Our target is an ANTAR domain-containing protein from Marinobacter, or possibly one domain of it. The site is a mostly helical surface, with a nonpolar middle bordered by acidic side chains and arginines.

Target sequence: MEIKTFEDLIDWVRDTHTELAQSMKRSAEHSTNEQASALLQYLSEHEHELVRITEEFERQADAKALKTRLYDYMEHKPVKVAGSSDTHFASLSFDDICREVFAFHDQVVELYDSLGSKAEIPEAKELVDSLRKMEENEAMRLARQISNSQDI

The starting design was a 94-residue minibinder that met this surface mainly through its second and third helices.

Starting sequence: MSMEEELEEIIREMRRVLKKYKIENPDLKEELEEILRKGIEKVKERALMSLEYLSKMAVRRIENPEEALRELEEALEKFKKLLEKKEREERERR

Structure prediction before any mutation:
Amino acid sequence: MEIKTFEDLIDWVRDTHTELAQSMKRSAEHSTNEQASALLQYLSEHEHELVRITEEFERQADAKALKTRLYDYMEHKPVKVAGSSDTHFASLSFDDICREVFAFHDQVVELYDSLGSKAEIPEAKELVDSLRKMEENEAMRLARQISNSQDI
Amino acid sequence: MSMEEELEEIIREMRRVLKKYKIENPDLKEELEEILRKGIEKVKERALMSLEYLSKMAVRRIENPEEALRELEEALEKFKKLLEKKEREERERR
């Protein structure tokens, strides 16, 4: 599907969160490292929650915001995890899983930040700024939870 | 200087940067407090990764983000070296 509007891009981000959650869940089932497996199960649930939250923002969004046209963002899809296999994370260390998850979230935040800086319609700017803040807050909370949990 | 004192000095340095650049980020401030509460014996690589990410996020909205991030990263490099020193000493005690 070609991405032409803010709605198309937000749908793409939601779908990417979904794909990541599924890969993490399957990787947790195949990982031989108990600590990494527990982390992946937690991360999968976190990504599913982000899917739900993103859908809620989209459902409540102003139609003018959703129909706002994009400029040339399709050539830069920043959120694809390298090696997109079902079990990509199964061979990664705890630390490498964290690094990839933080990098993914940083790319989503940068995407929304870029959109917000270029949005001319106030409703579109407000939508993507809200999504950016949500992604930032959830990623920062995740970083603290990982740092402070002895059981993940 | 003990490793605990080195940790405390690193955290103090980061707090000074937050004050200098007027960085208001509750998550970063709380993480710094938690690291001090845990102390060097309980602090691991994941705390470094958390601080690196939180620092990057905390400077996005200030006037001098690149300069502030550079100063935070200087402190974080010291933190990284402290963790490496801790790991070496734990191996040598065996």

All structures and binding outcomes here were predicted computationally, and none was measured. Each variant was compared with the best design up to that point, which I'll call the template. Edits always refer to the binder.

## Variant 1: E34L and M49N

As a result of E34L and M49N, predicted affinity fell. The binder's Glu34 had rested against the target's Asn148, and its Met49 against target residues Asp95, Cys98 and Arg99. A short, polar asparagine may have covered that patch poorly, but the variant could not be placed reliably, and either edit could have been responsible.

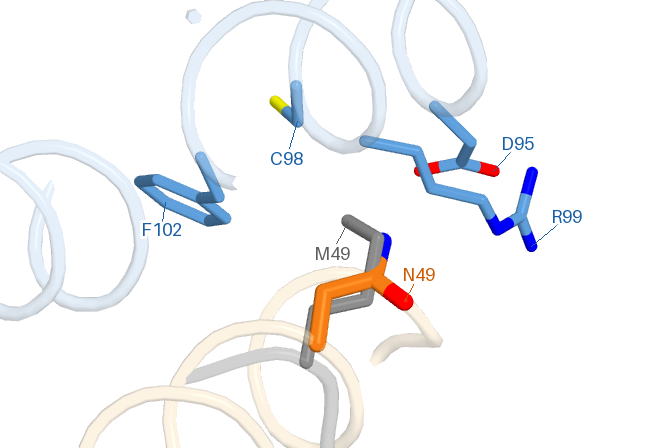
M49N beside target residues Asp95, Cys98, Arg99 and Phe102, with the old side chain gray, the new one orange and the target's residues blue. Dashes in these pictures mark polar contacts in a single prediction; the discussion ignores those that don't recur across predictions.

## Variant 2: E34S and A47L

The E34S and A47L edits reduced modelled affinity. The binder's Ala47 had only grazed the target's Ser147. Leucine might have been awkward there, or serine too short to reach the target's Asn148; without a dependable structure, both remained guesses.

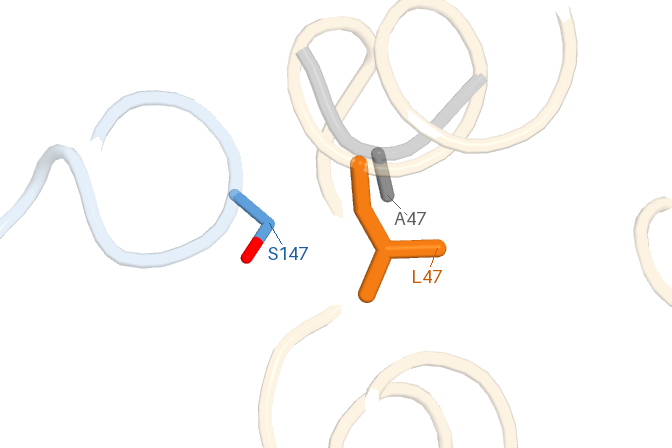
A47L beside the target's Ser147.

## Variant 3: E34Y

With E34Y alone, the computed interaction was essentially unaffected. Tyrosine kept the contact with the target's Asn148 and hydrogen-bonded to its Asp151. Meanwhile, the binder's Lys38 lost its hydrogen bonds to the target's Asn148 and Ser147 backbone. Gain and loss plausibly cancelled, and the starting design remained the template.

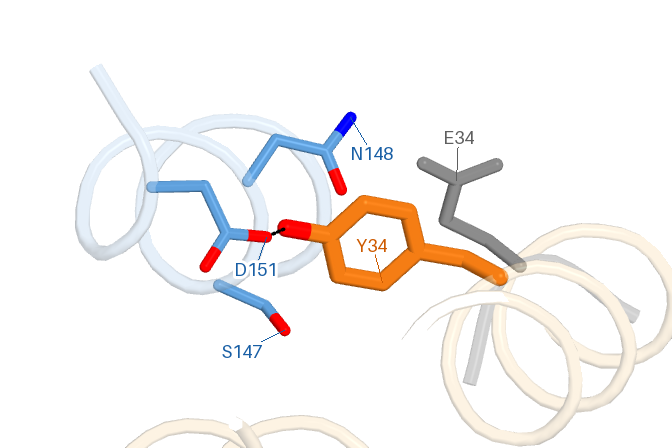
E34Y with target residues Ser147, Asn148 and Asp151.

## Variant 4: E34F and S50K

E34F with S50K was predicted to make binding far weaker. Consider where the binder's Ser50 had sat: against the target's Ala143, close enough to hydrogen-bond to its backbone. A long, charged lysine probably fitted badly there, although no reliable complex emerged and E34F may have contributed.

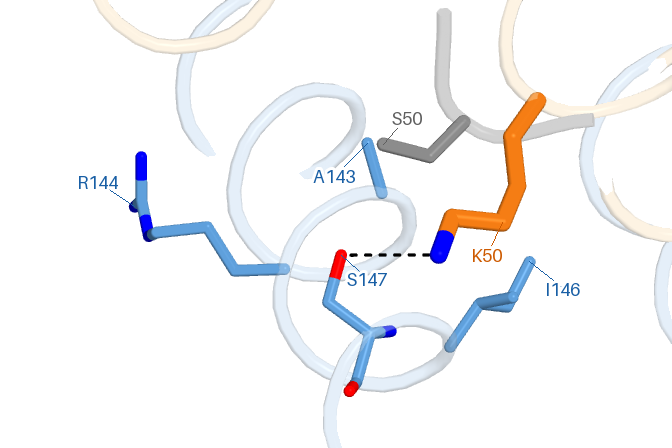
S50K with target residues Ala143, Arg144, Ile146 and Ser147.

## Variant 5: E30Y and L54Y

With E30Y and L54Y, expected affinity dropped. The binder's Glu30 had formed a salt bridge with the target's Arg144, and its Leu54 had leaned on the target's Met140. Losing the charge or crowding the methionine could explain this, but the new arrangement was uncertain.

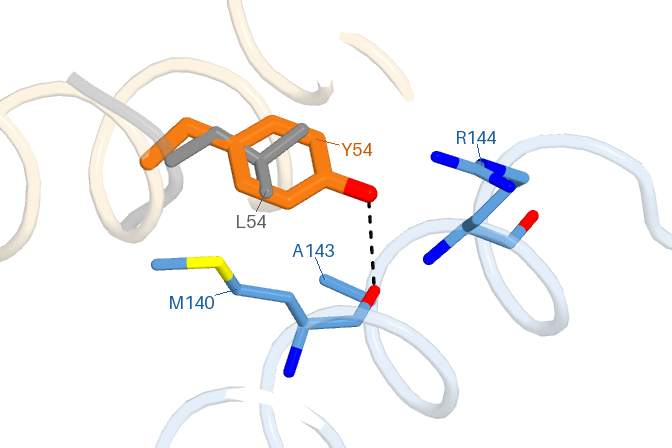
L54Y near target residues Met140, Ala143 and Arg144.

## Variant 6: R46F and S50L

The R46F and S50L edits lowered predicted affinity. The binder's Arg46 had lain against the target's Phe94 and Ser147 and hydrogen-bonded to its Ser149 backbone. Neither new side chain could donate the hydrogen bond its predecessor had made, which offered a possible reason, though the modelled placement was unreliable.

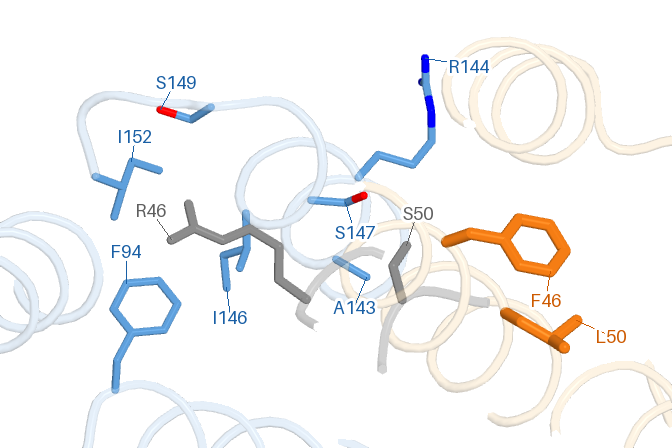
R46F and S50L, laid onto the template's pose, near target residues Phe94, Ala143, Ser147 and Ser149.

## Variant 7: E45V and S50D

With E45V and S50D, the modelled interaction suffered badly. Valine could not keep the salt bridge from the binder's Glu45 to the target's Arg99, and aspartate may have buried a charge against the target's Ala143. There was no trustworthy structure to check either idea against.

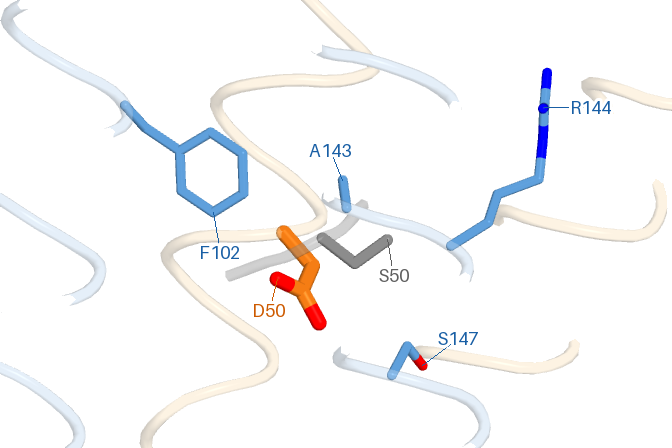
S50D among target residues Phe102, Ala143, Arg144 and Ser147.

## Variant 8: M49I

On this prediction, M49I made binding far stronger, and here a single edit could take the credit. Methionine had touched the target's Asp95, Cys98 and Arg99; isoleucine touched its Asp95 and Phe102. A compact, branched hydrocarbon probably suited that aromatic ring better than the flexible methionine did. This variant became the template.

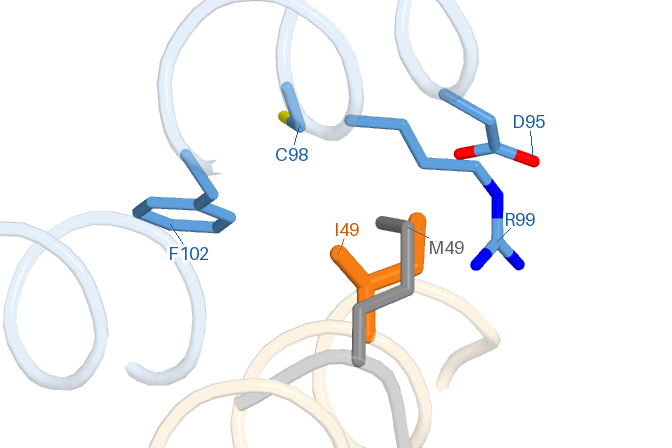
M49I with target residues Asp95, Cys98, Arg99 and Phe102.

## Variant 9: E34Y and E45M

As a result of E34Y and E45M, predicted affinity rose. In this template, neither glutamate had held a persistent target contact. The new tyrosine lay against the target's Ser147 and Asn148 and hydrogen-bonded to the Ser147 backbone, while the methionine reached the target's Asp95. The binder's Arg46 and Lys56 also picked up contacts with the target's Ile146 and Asp106, respectively.

Remember that E34Y had been neutral earlier. Because the template had since changed, that did not single out E45M as the cause. Both edits were carried forward.

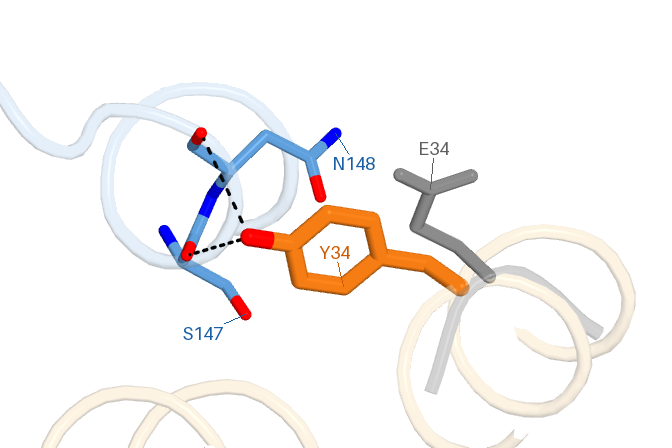
E34Y beside target residues Ser147 and Asn148.

## Variant 10: S50A and Y53F

The S50A and Y53F edits enhanced computed affinity. Each removed a hydroxyl from the third helix. Alanine gave up the hydrogen bond to the target's Ala143 but still touched it. Phenylalanine kept tyrosine's contacts with the target's Phe102, Asp106 and Ala139, and added Ala143. The likely reading was that this largely nonpolar patch preferred nonpolar partners. Both edits entered the template.

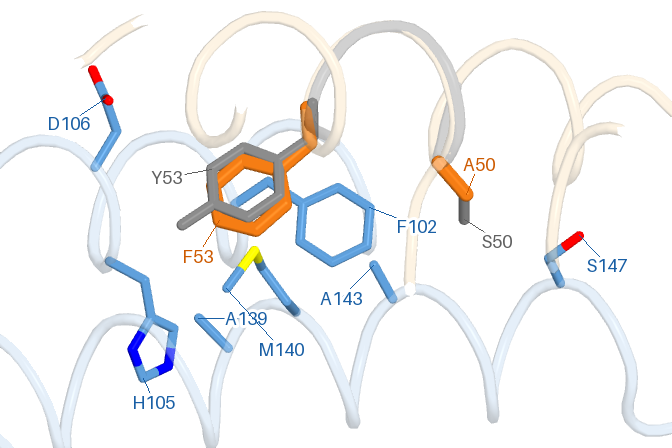
Y53F and S50A with target residues including Phe102, Asp106, Ala139 and Ala143.

## Variant 11: V17I and F53Y

With V17I and F53Y, the predicted interaction suffered. Binder position 17, on the first helix, made no lasting target contact before or after, while the restored tyrosine lost touch with the target's Asp106 and Ala143. That pointed toward phenylalanine at position 53, although V17I could have disturbed the binder internally.

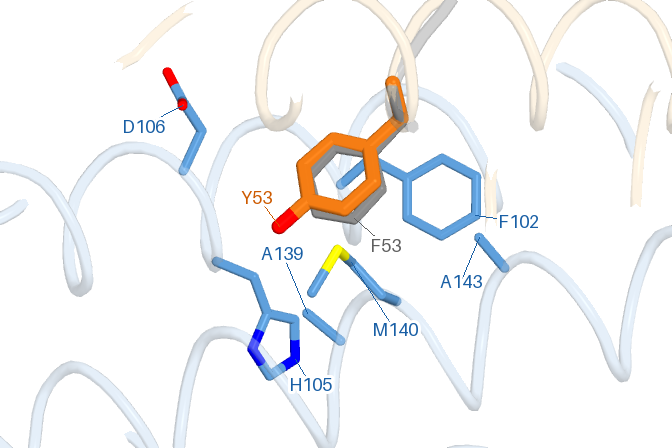
F53Y with target residues including Phe102, Asp106, Ala139 and Ala143.

## Variant 12: A50L

A50L was expected to make binding weaker. Yet where alanine had touched only the target's Ala143, leucine also reached its Phe102, Ile146, Ser147 and Gln150. Why didn't that help? Elsewhere, the binder's Glu31 lost its salt bridge to the target's Arg144, and binder residues Tyr34 and Met45 parted from the target's Asn148 and Asp95. The extra bulk seemed to have shifted the surrounding interface, and alanine stayed.

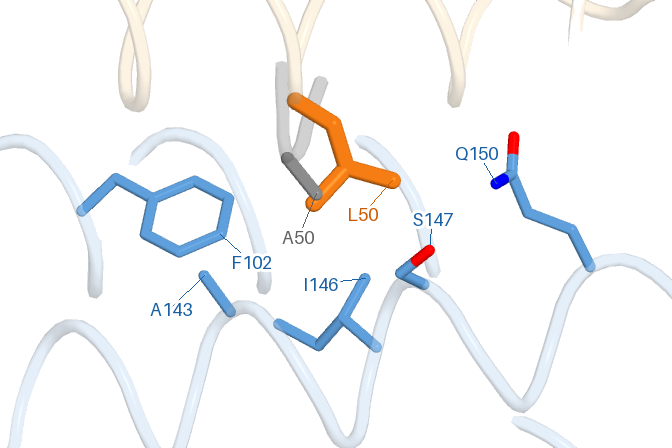
A50L among target residues Phe102, Ala143, Ile146, Ser147 and Gln150.

## Variant 13: M57G

As a result of M57G, modelled affinity declined. The binder's Met57 had spanned the target's Asp106 and Met140, whereas glycine only brushed Met140. Removing the side chain probably left a gap, and glycine may also have loosened the helix.

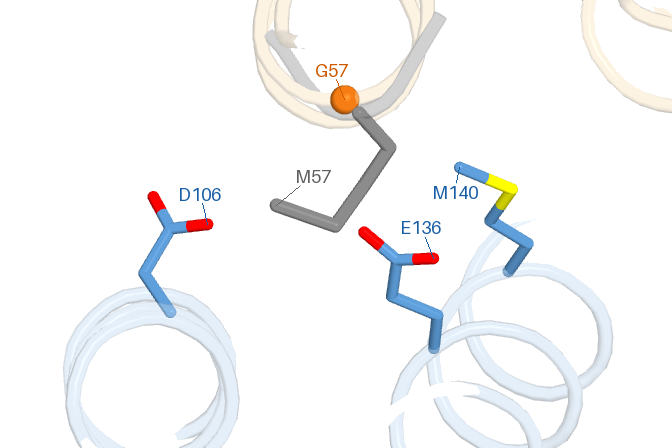
M57G near target residues Asp106, Glu136 and Met140.

## Variant 14: K38E and A47L

The K38E and A47L edits reduced expected affinity. Binder position 38 lost a faint contact with the target's Gln150, and leucine, like alanine, only skimmed the target's Ser147. These contacts did not explain the result.

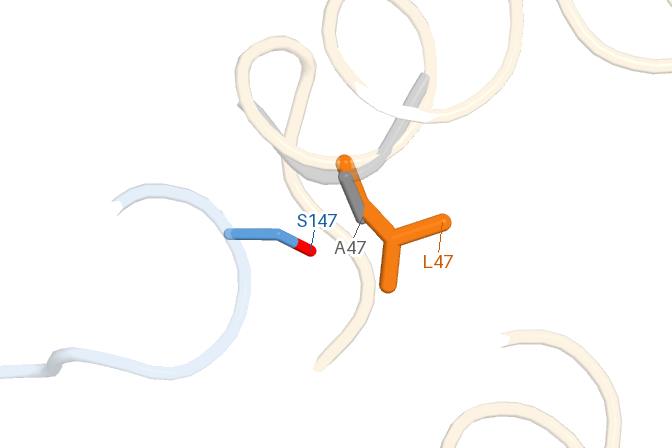
A47L next to the target's Ser147.

## Variant 15: D27E and I49E

With D27E and I49E, the computed interaction suffered. Both glutamates formed salt bridges, the binder's Glu27 with the target's Arg144 and its Glu49 with the target's Arg99. But Glu49 also brought negative charge close to the target's Asp95 and against its Phe102, where isoleucine had been. The binder's Arg61 also lost its salt bridge to the target's Glu136. These costs plausibly outweighed the gains, though neither edit was tested alone.

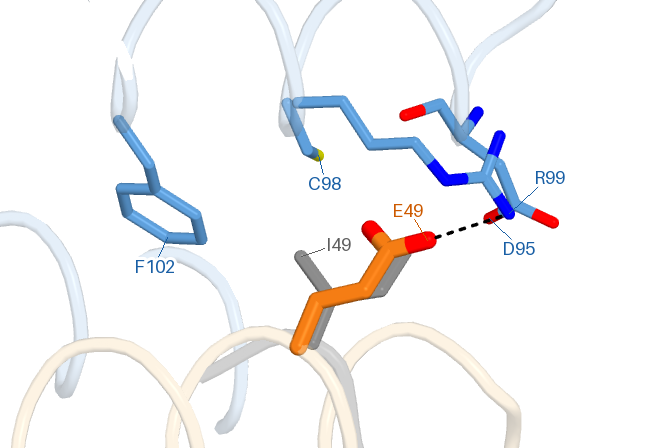
I49E with target residues Asp95, Cys98, Arg99 and Phe102.

## The design and its target

The best design overall was variant 10, carrying E34Y, E45M, M49I, S50A and Y53F. Its predicted binding was far stronger than the start's, and its interface was modelled with confidence.

Final sequence: MSMEEELEEIIREMRRVLKKYKIENPDLKEELEYILRKGIEKVKMRALIALEFLSKMAVRRIENPEEALRELEEALEKFKKLLEKKEREERERR

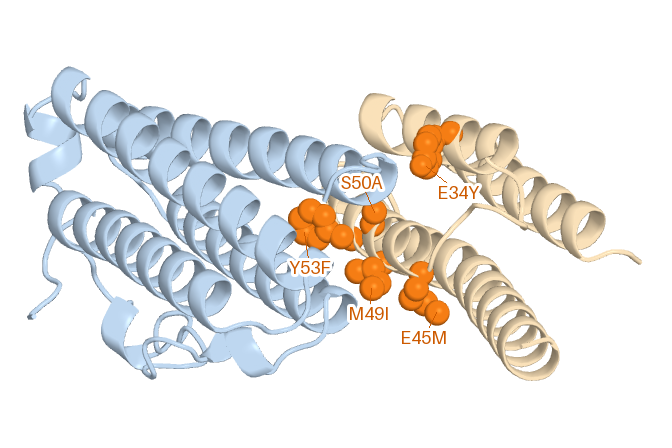
The whole final complex, with the target pale blue, the binder pale orange and the side chains that differ from the start as orange spheres.

So what did this target want? The predictions favored a nonpolar face on the binder's third helix: isoleucine at 49 against the target's Phe102, a small alanine at 50 against its Ala143, phenylalanine at 53 spanning both, and leucine at 54 and methionine at 57 over its Met140. The evidence was clearest for position 49. Tyrosine at 34 and methionine at 45 were favored as a pair.

Around that face, the best model kept complementary charges, though these were not tested singly. The binder's Glu30 and Glu31 paired with the target's Arg144, and the binder's Arg60 and Arg61 met the target's Asp106, Glu110, Asp113 and Glu136. The binder's Arg46 held on to the target's Ser149 backbone.

The predictions argued against bulk at binder position 50 and glycine at 57. Less directly, through paired edits, they also disfavored charge at 50, polar or acidic side chains at 49, and leucine at 47.